Side-chain changes in a minibinder against S-adenosylmethionine decarboxylase proenzyme

Target, S-adenosylmethionine decarboxylase proenzyme: MFGPHLTIDMYGCNKKKLKDVNYIHAFLSELPALMGMTKIMPPYVFSYSGLKPEDWGVSGIVLIAESHISTHTFVEKGYMSFDIFSCKDFDTEGICDIIASKFEAKTYEKNFFMRGRHFPKDTMRSKQMLEMEREKETAQAHESTHTHEEN

Starting minibinder, 72 residues: GSARLELILERIVEALAFVAEEFEEEFQAKAGELTPEEQRRLRAQLARNLQGLSDYFMDWYEREVEKERAAS

Folding the sequences together gives this model.
């Protein structure tokens, strides 16, 4: 994952919404447009169970032209996280408030990162993300082309 | 291929890599508290979830390929 990365960790959420696969699917379908972005496929949302009885929830992901958005709930803990990867600017404060309101979070923490800024990429569609991810903390110059590596 | 189909595939690959990394981190965070049998069950569950996501993405991608072929 490369480029700007917004994380939102929400606490004290409405557990009824956290377990609701359809509610989360509907929200992931709408969220890209609220961010000024275009989803490129319907969301994939599924329930999971962990090994302990209390470790269960819902996971979801939607692909957007700018990268993707993922979310995970831990229903018994009242906790939900979002990971938003996008190389396009958006109203991060406003989006965090919308997400927190949608799930009725009592509090939330947000963090903004530039993930993998030094990872080489080799495709035109990856170039913007790679240049953002290759921005060095030490102010080294960007390269105009990159090599994309898959494992 | 179309630039749109290439973009879709690139996003699929990126998302699968991200989810695979998340699953490995979850496994490593929990493994020290787990018996070998529990570790095997957790790995199997994570692998099934990753496969389900991959199947969904590739099935959708194939339908998009069909749409472009039908439109040509």
């Amino acid at each position: 994952m490369f480029g700007p990365h917004l994380t939102i960790d929400m606490y004290g959420c409405n557990k009824k919404k956290l377990k609701d696969v359809n509610y989360i699917h509907a929200f992931l379908s709408e969220l890209p447009a609220l961010m000024g972005m275009t989803k490129i496929m319907p969301p994939y949302v599924f329930s999971y169970s962990g090994l302990k009885p209390e470790d269960w929830g819902v996971s979801g992901i939607v692909l957007i032209a700018e990268s993707h958005i993922s979310t995970h709930t831990f229903v018994e803990k009242g906790y939900m996280s979002f990971d938003i990867f996008s190389c396009k600017d958006f109203d991060t404060e406003g989006i965090c408030d919308i997400i927190a309101s949608k799930f009725e979070a009592k509090t939330y923490e947000k963090n903004f990162f530039m993930r993998g800024r030094h990872f080489p990429k080799d495709t035109m569609r990856s170039k913007q993300m790679l240049e953002m991810e290759r921005e060095k903390e030490t102010a080294q110059a960007h390269e105009s082309t990159h090599t994309h590596e898959e494992n | 291929g179309s630039a749109r189909l290439e973009l879709i595939l690139e996003r699929i690959v990126e998302a699968l890599a991200f989810v695979a990394e998340e699953f490995e981190e979850e496994f490593q965070a929990k493994a020290g508290e787990l018996t070998p049998e529990e570790q095997r069950r957790l790995r199997a569950q994570l692998a099934r979830n990753l496969q389900g996501l991959s199947d969904y993405f590739m099935d959708w991608y194939e339908r998009e390929v069909e749409k472009e072929r039908a439109a040509s």

The binder laid two helices, joined by a short loop, across several target strands and their neighboring loops. On the first helix, L7, I8 and R11 covered the area around target I40 and A65, while F18 rested against target M1, H68, D83 and F85. On the second, Q45, N49 and L53 ran alongside the target stretch from Y44 to S49, and Y56, F57 and W60 clustered around target M41. Binder L34, in the loop, met target L51. All structures and binding effects described here were calculated, and only experiments could confirm them.

The starting sequence served as the first incumbent, the best design so far and the parent of the next. On it, E25Q was predicted to be tolerated, with no clear gain or loss. Neither side chain at this first-helix position kept a steady contact with the target, which probably explains why removing the charge mattered little. The binder shifted and its Y56 stopped packing against target P43. The change was not kept.

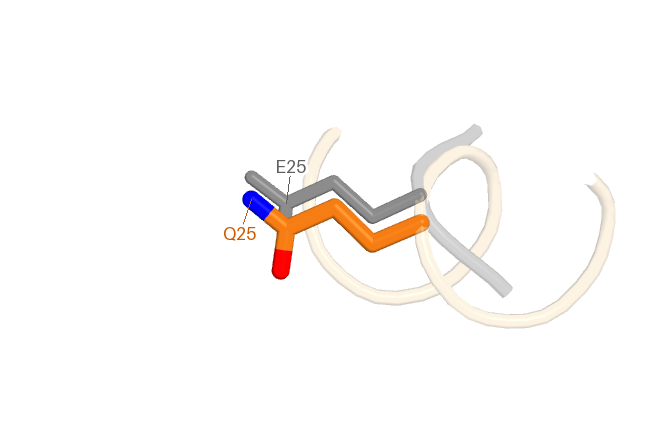
Binder change E25Q, with no target residue near enough to draw; close-ups show the old side chain in gray, the new one in orange and any target residues in blue. The close-ups each come from a single predicted structure, whose polar contacts are dashed; only those that persist from model to model count as bonds in the text.

R11Q+E38Y was strongly disfavored by the calculation. In the incumbent, R11 lay against target I40 and S67 and hydrogen-bonded to the backbone of target A65, while E38, early in the second helix, touched target L51. The new design could not be placed reliably on the target. Glutamine may have lacked the reach of arginine, or tyrosine may have crowded its neighbors, but the two effects could not be separated.

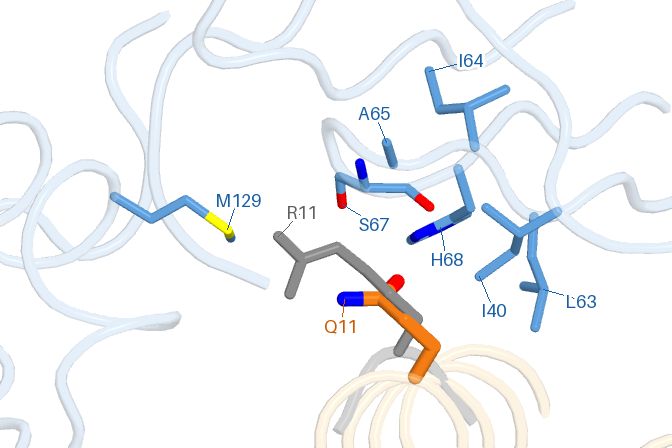
R11Q overlaid on the incumbent's pose, with target residues including I40, A65 and S67.

L42I was predicted to diminish binding sharply. This second-helix leucine only grazed target L51, yet its isomer yielded no dependable model of the complex. So light a contact did not explain the loss. Isoleucine branches closer to the backbone and suits helices less well, so the cause may have lain in the binder's own packing.

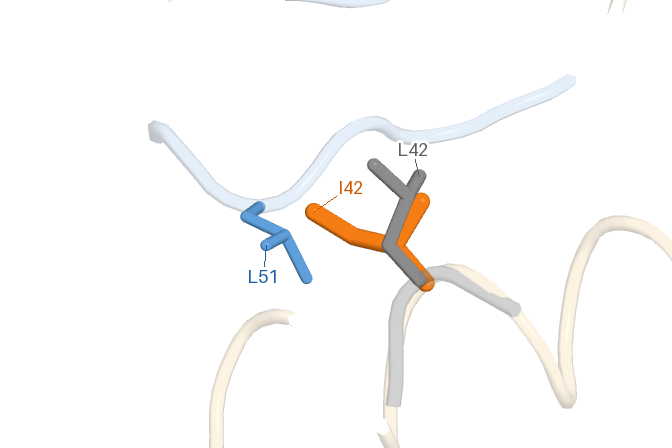
L42I overlaid on the incumbent's pose, beside target L51.

The L53A design was expected to be a weaker binder than the incumbent. Alanine, midway along the second helix, still touched target Y44 as leucine had, but the binder moved and its E33 lost a salt bridge to target K52. A methyl group presumably covered the tyrosine ring less fully than leucine did.

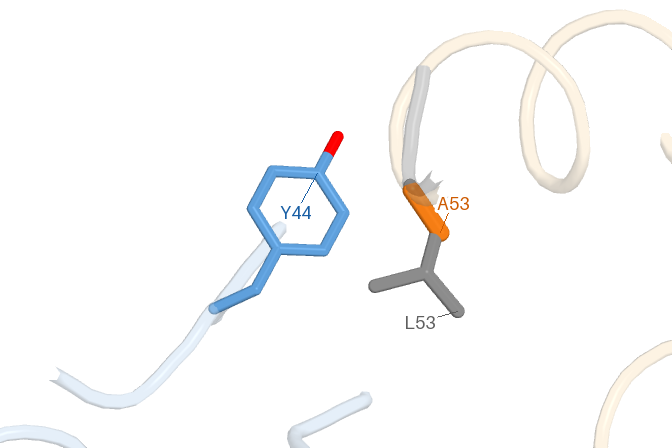
L53A beside target Y44, with the earlier binder superposed on the new pose.

At the same position, L53E was predicted to be severely damaging. No trustworthy arrangement of the complex emerged, so the glutamate's contacts were unknown. The likely difficulty was a charged group, costly to remove from water, taking the place of a hydrocarbon chain against target Y44. The starting design remained the incumbent.

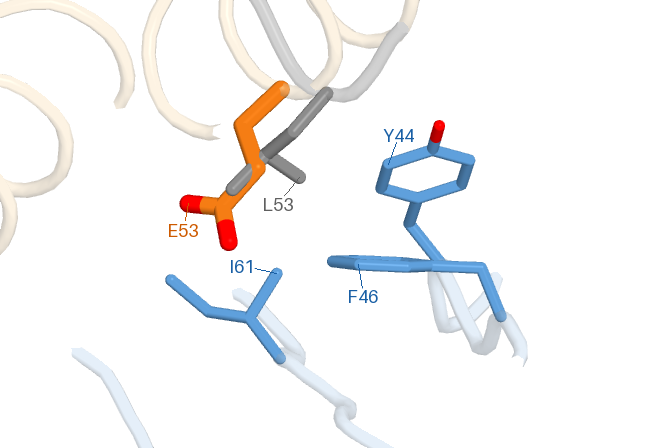
L53E with target Y44, F46 and I61.

Q45E was predicted to boost binding substantially. The second-helix glutamine had offered only a hydrogen bond to the backbone of target S49. Glutamate kept that bond, added others to the S49 side chain and the target G50 backbone, and packed against target Y48 and S49. A carboxylate accepts hydrogen bonds through both oxygens, which plausibly suited a loop presenting backbone amides and a serine hydroxyl. The binder also resettled, bringing its I12 onto target M41 and its L53 onto target I61. This design became the incumbent.

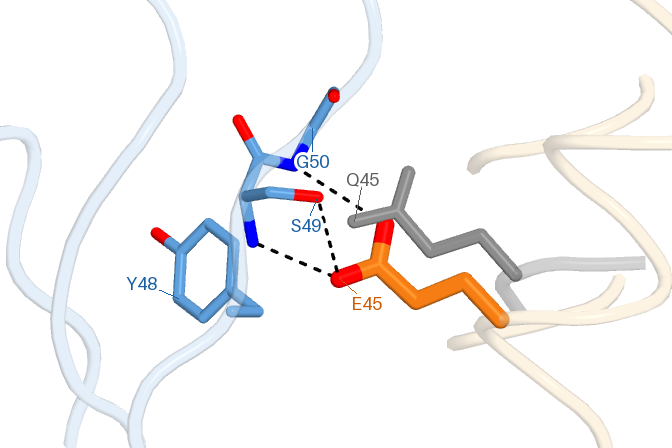
Q45E with target Y48, S49 and G50.

Built on the Q45E incumbent, E25Q+L53A was inferior by the score. Binder E25 had brushed target K127, whereas Q25 had no lasting partner. Alanine at position 53 retained target Y44 but no longer reached target I61. Elsewhere, binder I12 moved from target M41 to L63, and binder A15 and W60 picked up target H68 and I40, respectively. These additions evidently did not make up the deficit.

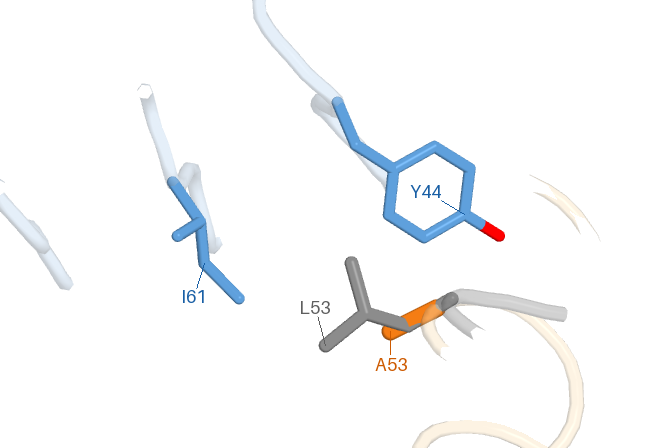
L53A, from the E25Q+L53A design, with target Y44 and I61.

L53A alone on the same incumbent was also disfavored by the calculation. Position 53 again gave up target I61, while binder I12 left target M41 and binder E45 no longer packed against target S49. Binder F57 gained a contact with target Y44 without rescuing the design. The alanine was thus sufficient for a loss without E25Q, and all the results at position 53 were consistent with a need for nonpolar bulk.

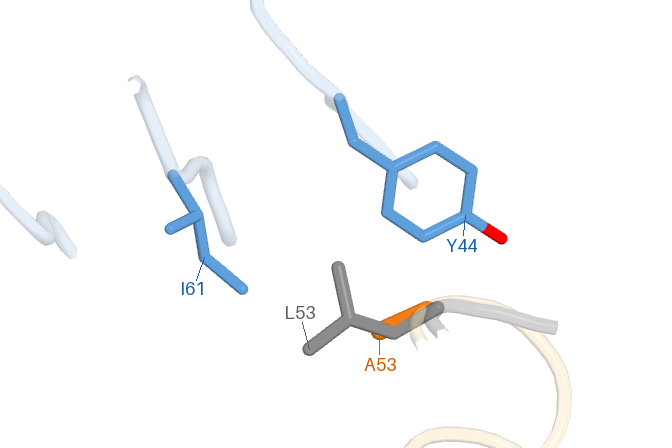
L53A in the Q45E background, with target Y44 and I61.

E25Q+L46Q was predicted to be advantageous. Apart from the glancing approach of binder E25 to target K127, neither position engaged the target before or after, so direct contacts did not account for the gain, although the pose did shift. The earlier neutrality of E25Q hinted at a role for L46Q on the second helix, but that change was never examined alone. Both were carried forward, making E25Q+Q45E+L46Q the incumbent.

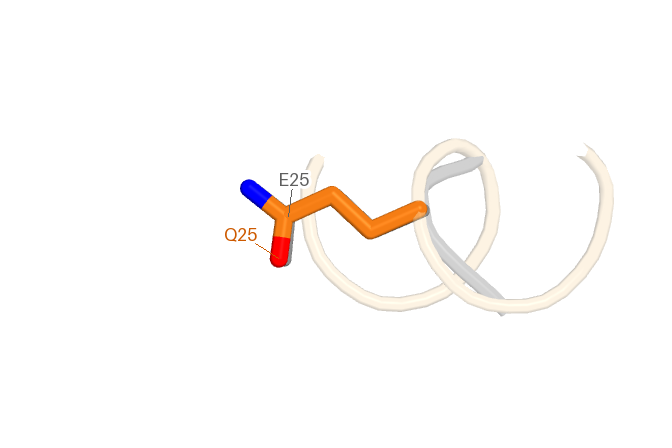
E25Q, from the E25Q+L46Q design, with the earlier binder superposed on the new pose and no target residue in drawing range.

The E45Q+W60Y design was expected to be a much weaker binder. Restoring glutamine reduced position 45 to its backbone hydrogen bond with target S49, without the side-chain bond or the packing against target Y48 and S49. Tyrosine at binder position 60 kept the tryptophan's contacts with target M41 and P42 and added a hydrogen bond to the target I40 backbone. The shifted binder also lost a salt bridge from its K30 to target D55, along with the contacts of its R41 with target L51 and its L53 with target I61. Given the earlier effect of Q45E, the reversal probably contributed, while the share of W60Y remained unknown.

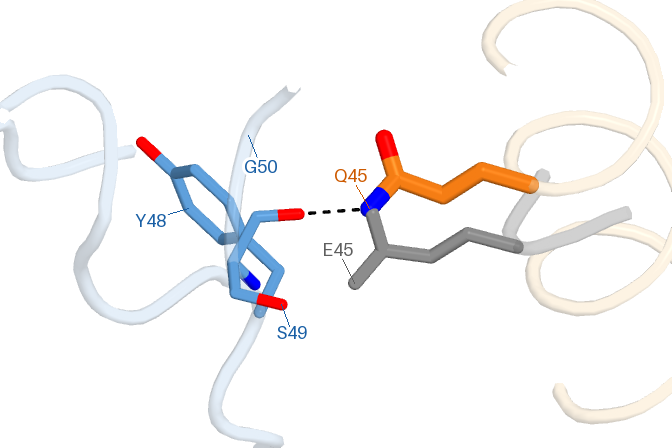
E45Q with target Y48, S49 and G50.

A3P+A31K left predicted binding essentially unchanged. The positions lay near opposite ends of the first helix, and neither held a steady target contact in either form. Proline is usually accommodated in a helix's opening turn, and lysine suits exposed surfaces, which may explain the tolerance despite some movement of the binder. The incumbent was retained.

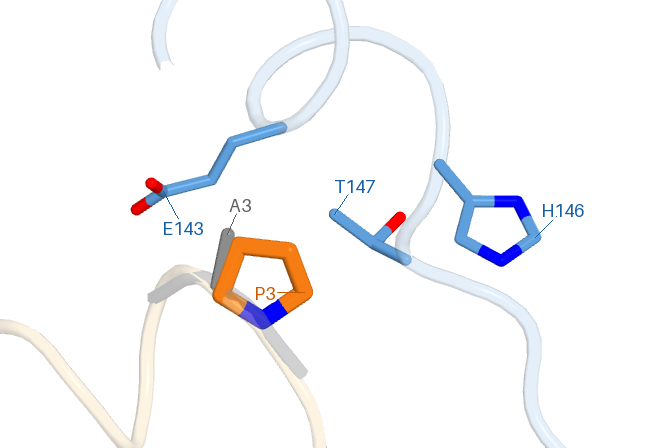
A3P with target E143, H146 and T147, the earlier binder superposed on the new pose.

L7Y+L34V was predicted to diminish binding. Tyrosine preserved the leucine's contact with target A65, hydrogen-bonded to that residue's backbone and reached target M129. Binder R11, however, lost its own bond to A65 and its contact with target S67, suggesting that the larger ring had displaced it. In the binder loop, valine still met target L51. Binder K30 now touched that leucine too, and binder R41 exchanged packing against it for a bond to its backbone. The loss could not be assigned to either change alone.

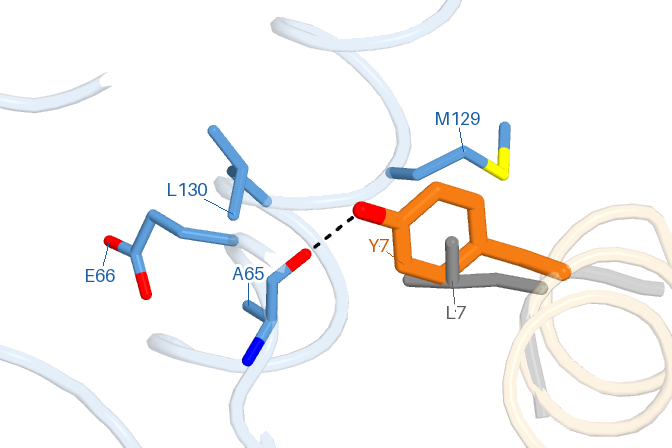
L7Y with target A65, E66, M129 and L130, the earlier binder superposed on the new pose.

The calculation disfavored N49V. Both asparagine and valine lay against target F46 from the second helix, so the more hydrophobic residue found no new partner. As the pose moved, binder V13, Y56 and F57 gained contacts with target K127, P43 and I61, respectively. In exchange, binder F18 left target D83, binder E22 lost its hydrogen bond to target H72, and the salt bridge from binder K30 to target D55 broke. The branched valine may have seated the helix differently, at a cost to distant interactions.

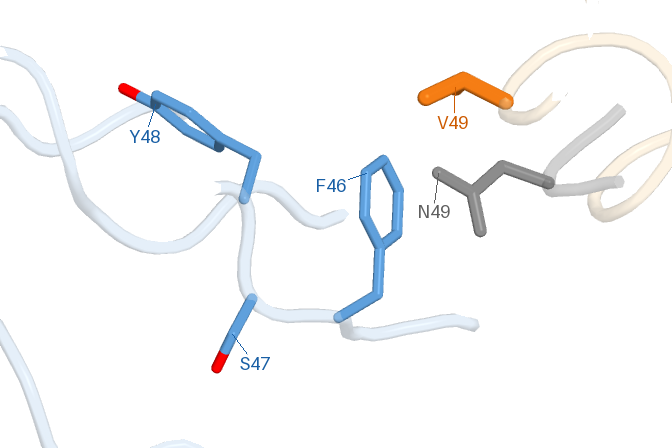
N49V with target F46, S47 and Y48.

E62G was about level with the incumbent by the score. This position, late in the second helix, had no stable target contact with either residue. Glycine tends to loosen helices, but neither that tendency nor the accompanying shift in pose carried an evident penalty here. The change was not adopted.

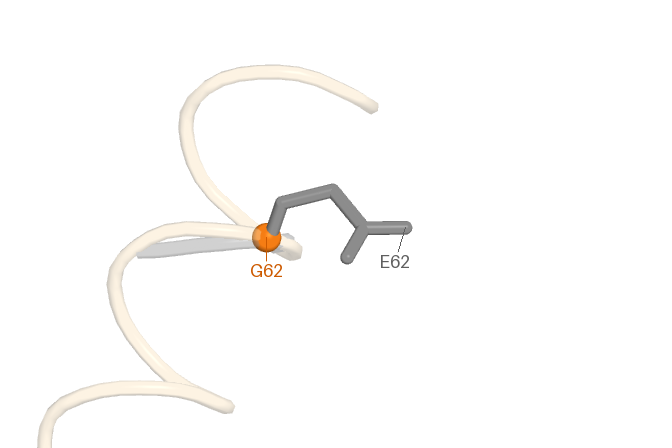
E62G, with the earlier binder superposed on the new pose and no target residue close enough to show.

G52R was predicted to be highly damaging. Glycine on the second helix only skimmed target Y44, and the far larger arginine engaged it no further. The binder moved, separating its I8 from target I40, its I12 from target M41 and its E45 from target Y48, although its W60 gained a hydrogen bond to the target I40 backbone. The helix probably passed too close to the target here to accommodate a long, charged side chain.

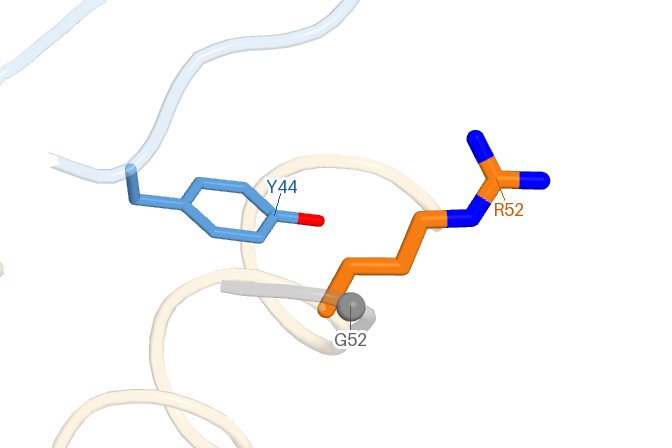
G52R beside target Y44.

E62D was predicted to be tolerated, without benefit. The pose shifted, but aspartate, like glutamate, formed no persistent contact with the target. Together with the glycine result, this suggested that the interface depended little on binder position 62. The incumbent stayed in place.

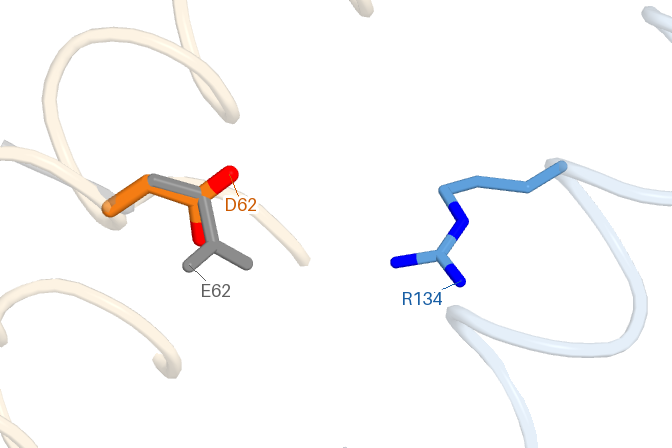
E62D with target R134.

The best design overall was E25Q+Q45E+L46Q. It had a confidently modelled interface and was expected to be a much stronger binder than the starting sequence.

Final minibinder: GSARLELILERIVEALAFVAEEFEQEFQAKAGELTPEEQRRLRAEQARNLQGLSDYFMDWYEREVEKERAAS

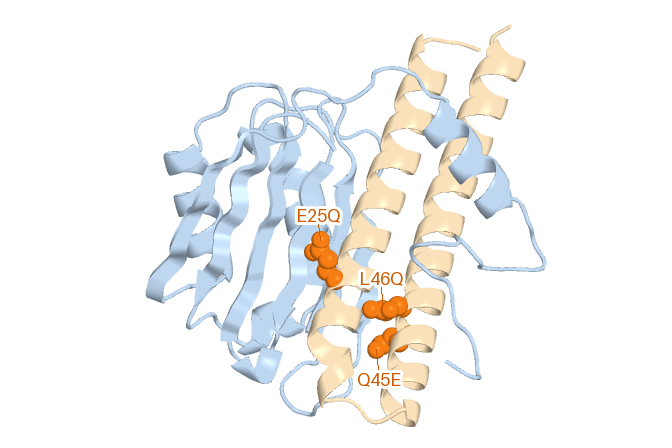
The final complex, with the target in pale blue, the binder in pale orange and the side chains changed by E25Q+Q45E+L46Q as orange spheres.

For this target, the predictions favored a broad nonpolar interface bordered by specific polar contacts. The best-supported preferences were glutamate at binder position 45, accepting hydrogen bonds at target S49, and a large nonpolar residue such as leucine at position 53, spanning target Y44 and I61. Glutamines at binder positions 25 and 46 were favored as a pair, for reasons the contacts did not reveal.

The rest of the modelled interface rested largely on residues never varied alone. Binder I8, I12 and the aromatic Y56, F57 and W60 covered the patch around target I40 and M41, F18 supplied a ring against target H68 and F85, and L34 met target L51. Binder R11, E22 and K30 provided polar links to target A65, H72 and D55, respectively. The predictions argued against alanine or glutamate at binder position 53, arginine in place of G52, and the beta-branched replacements L42I and N49V, as well as the pairs R11Q+E38Y, E45Q+W60Y and L7Y+L34V. Binder positions 3, 31 and 62 accepted the changes tried but offered no predicted gain.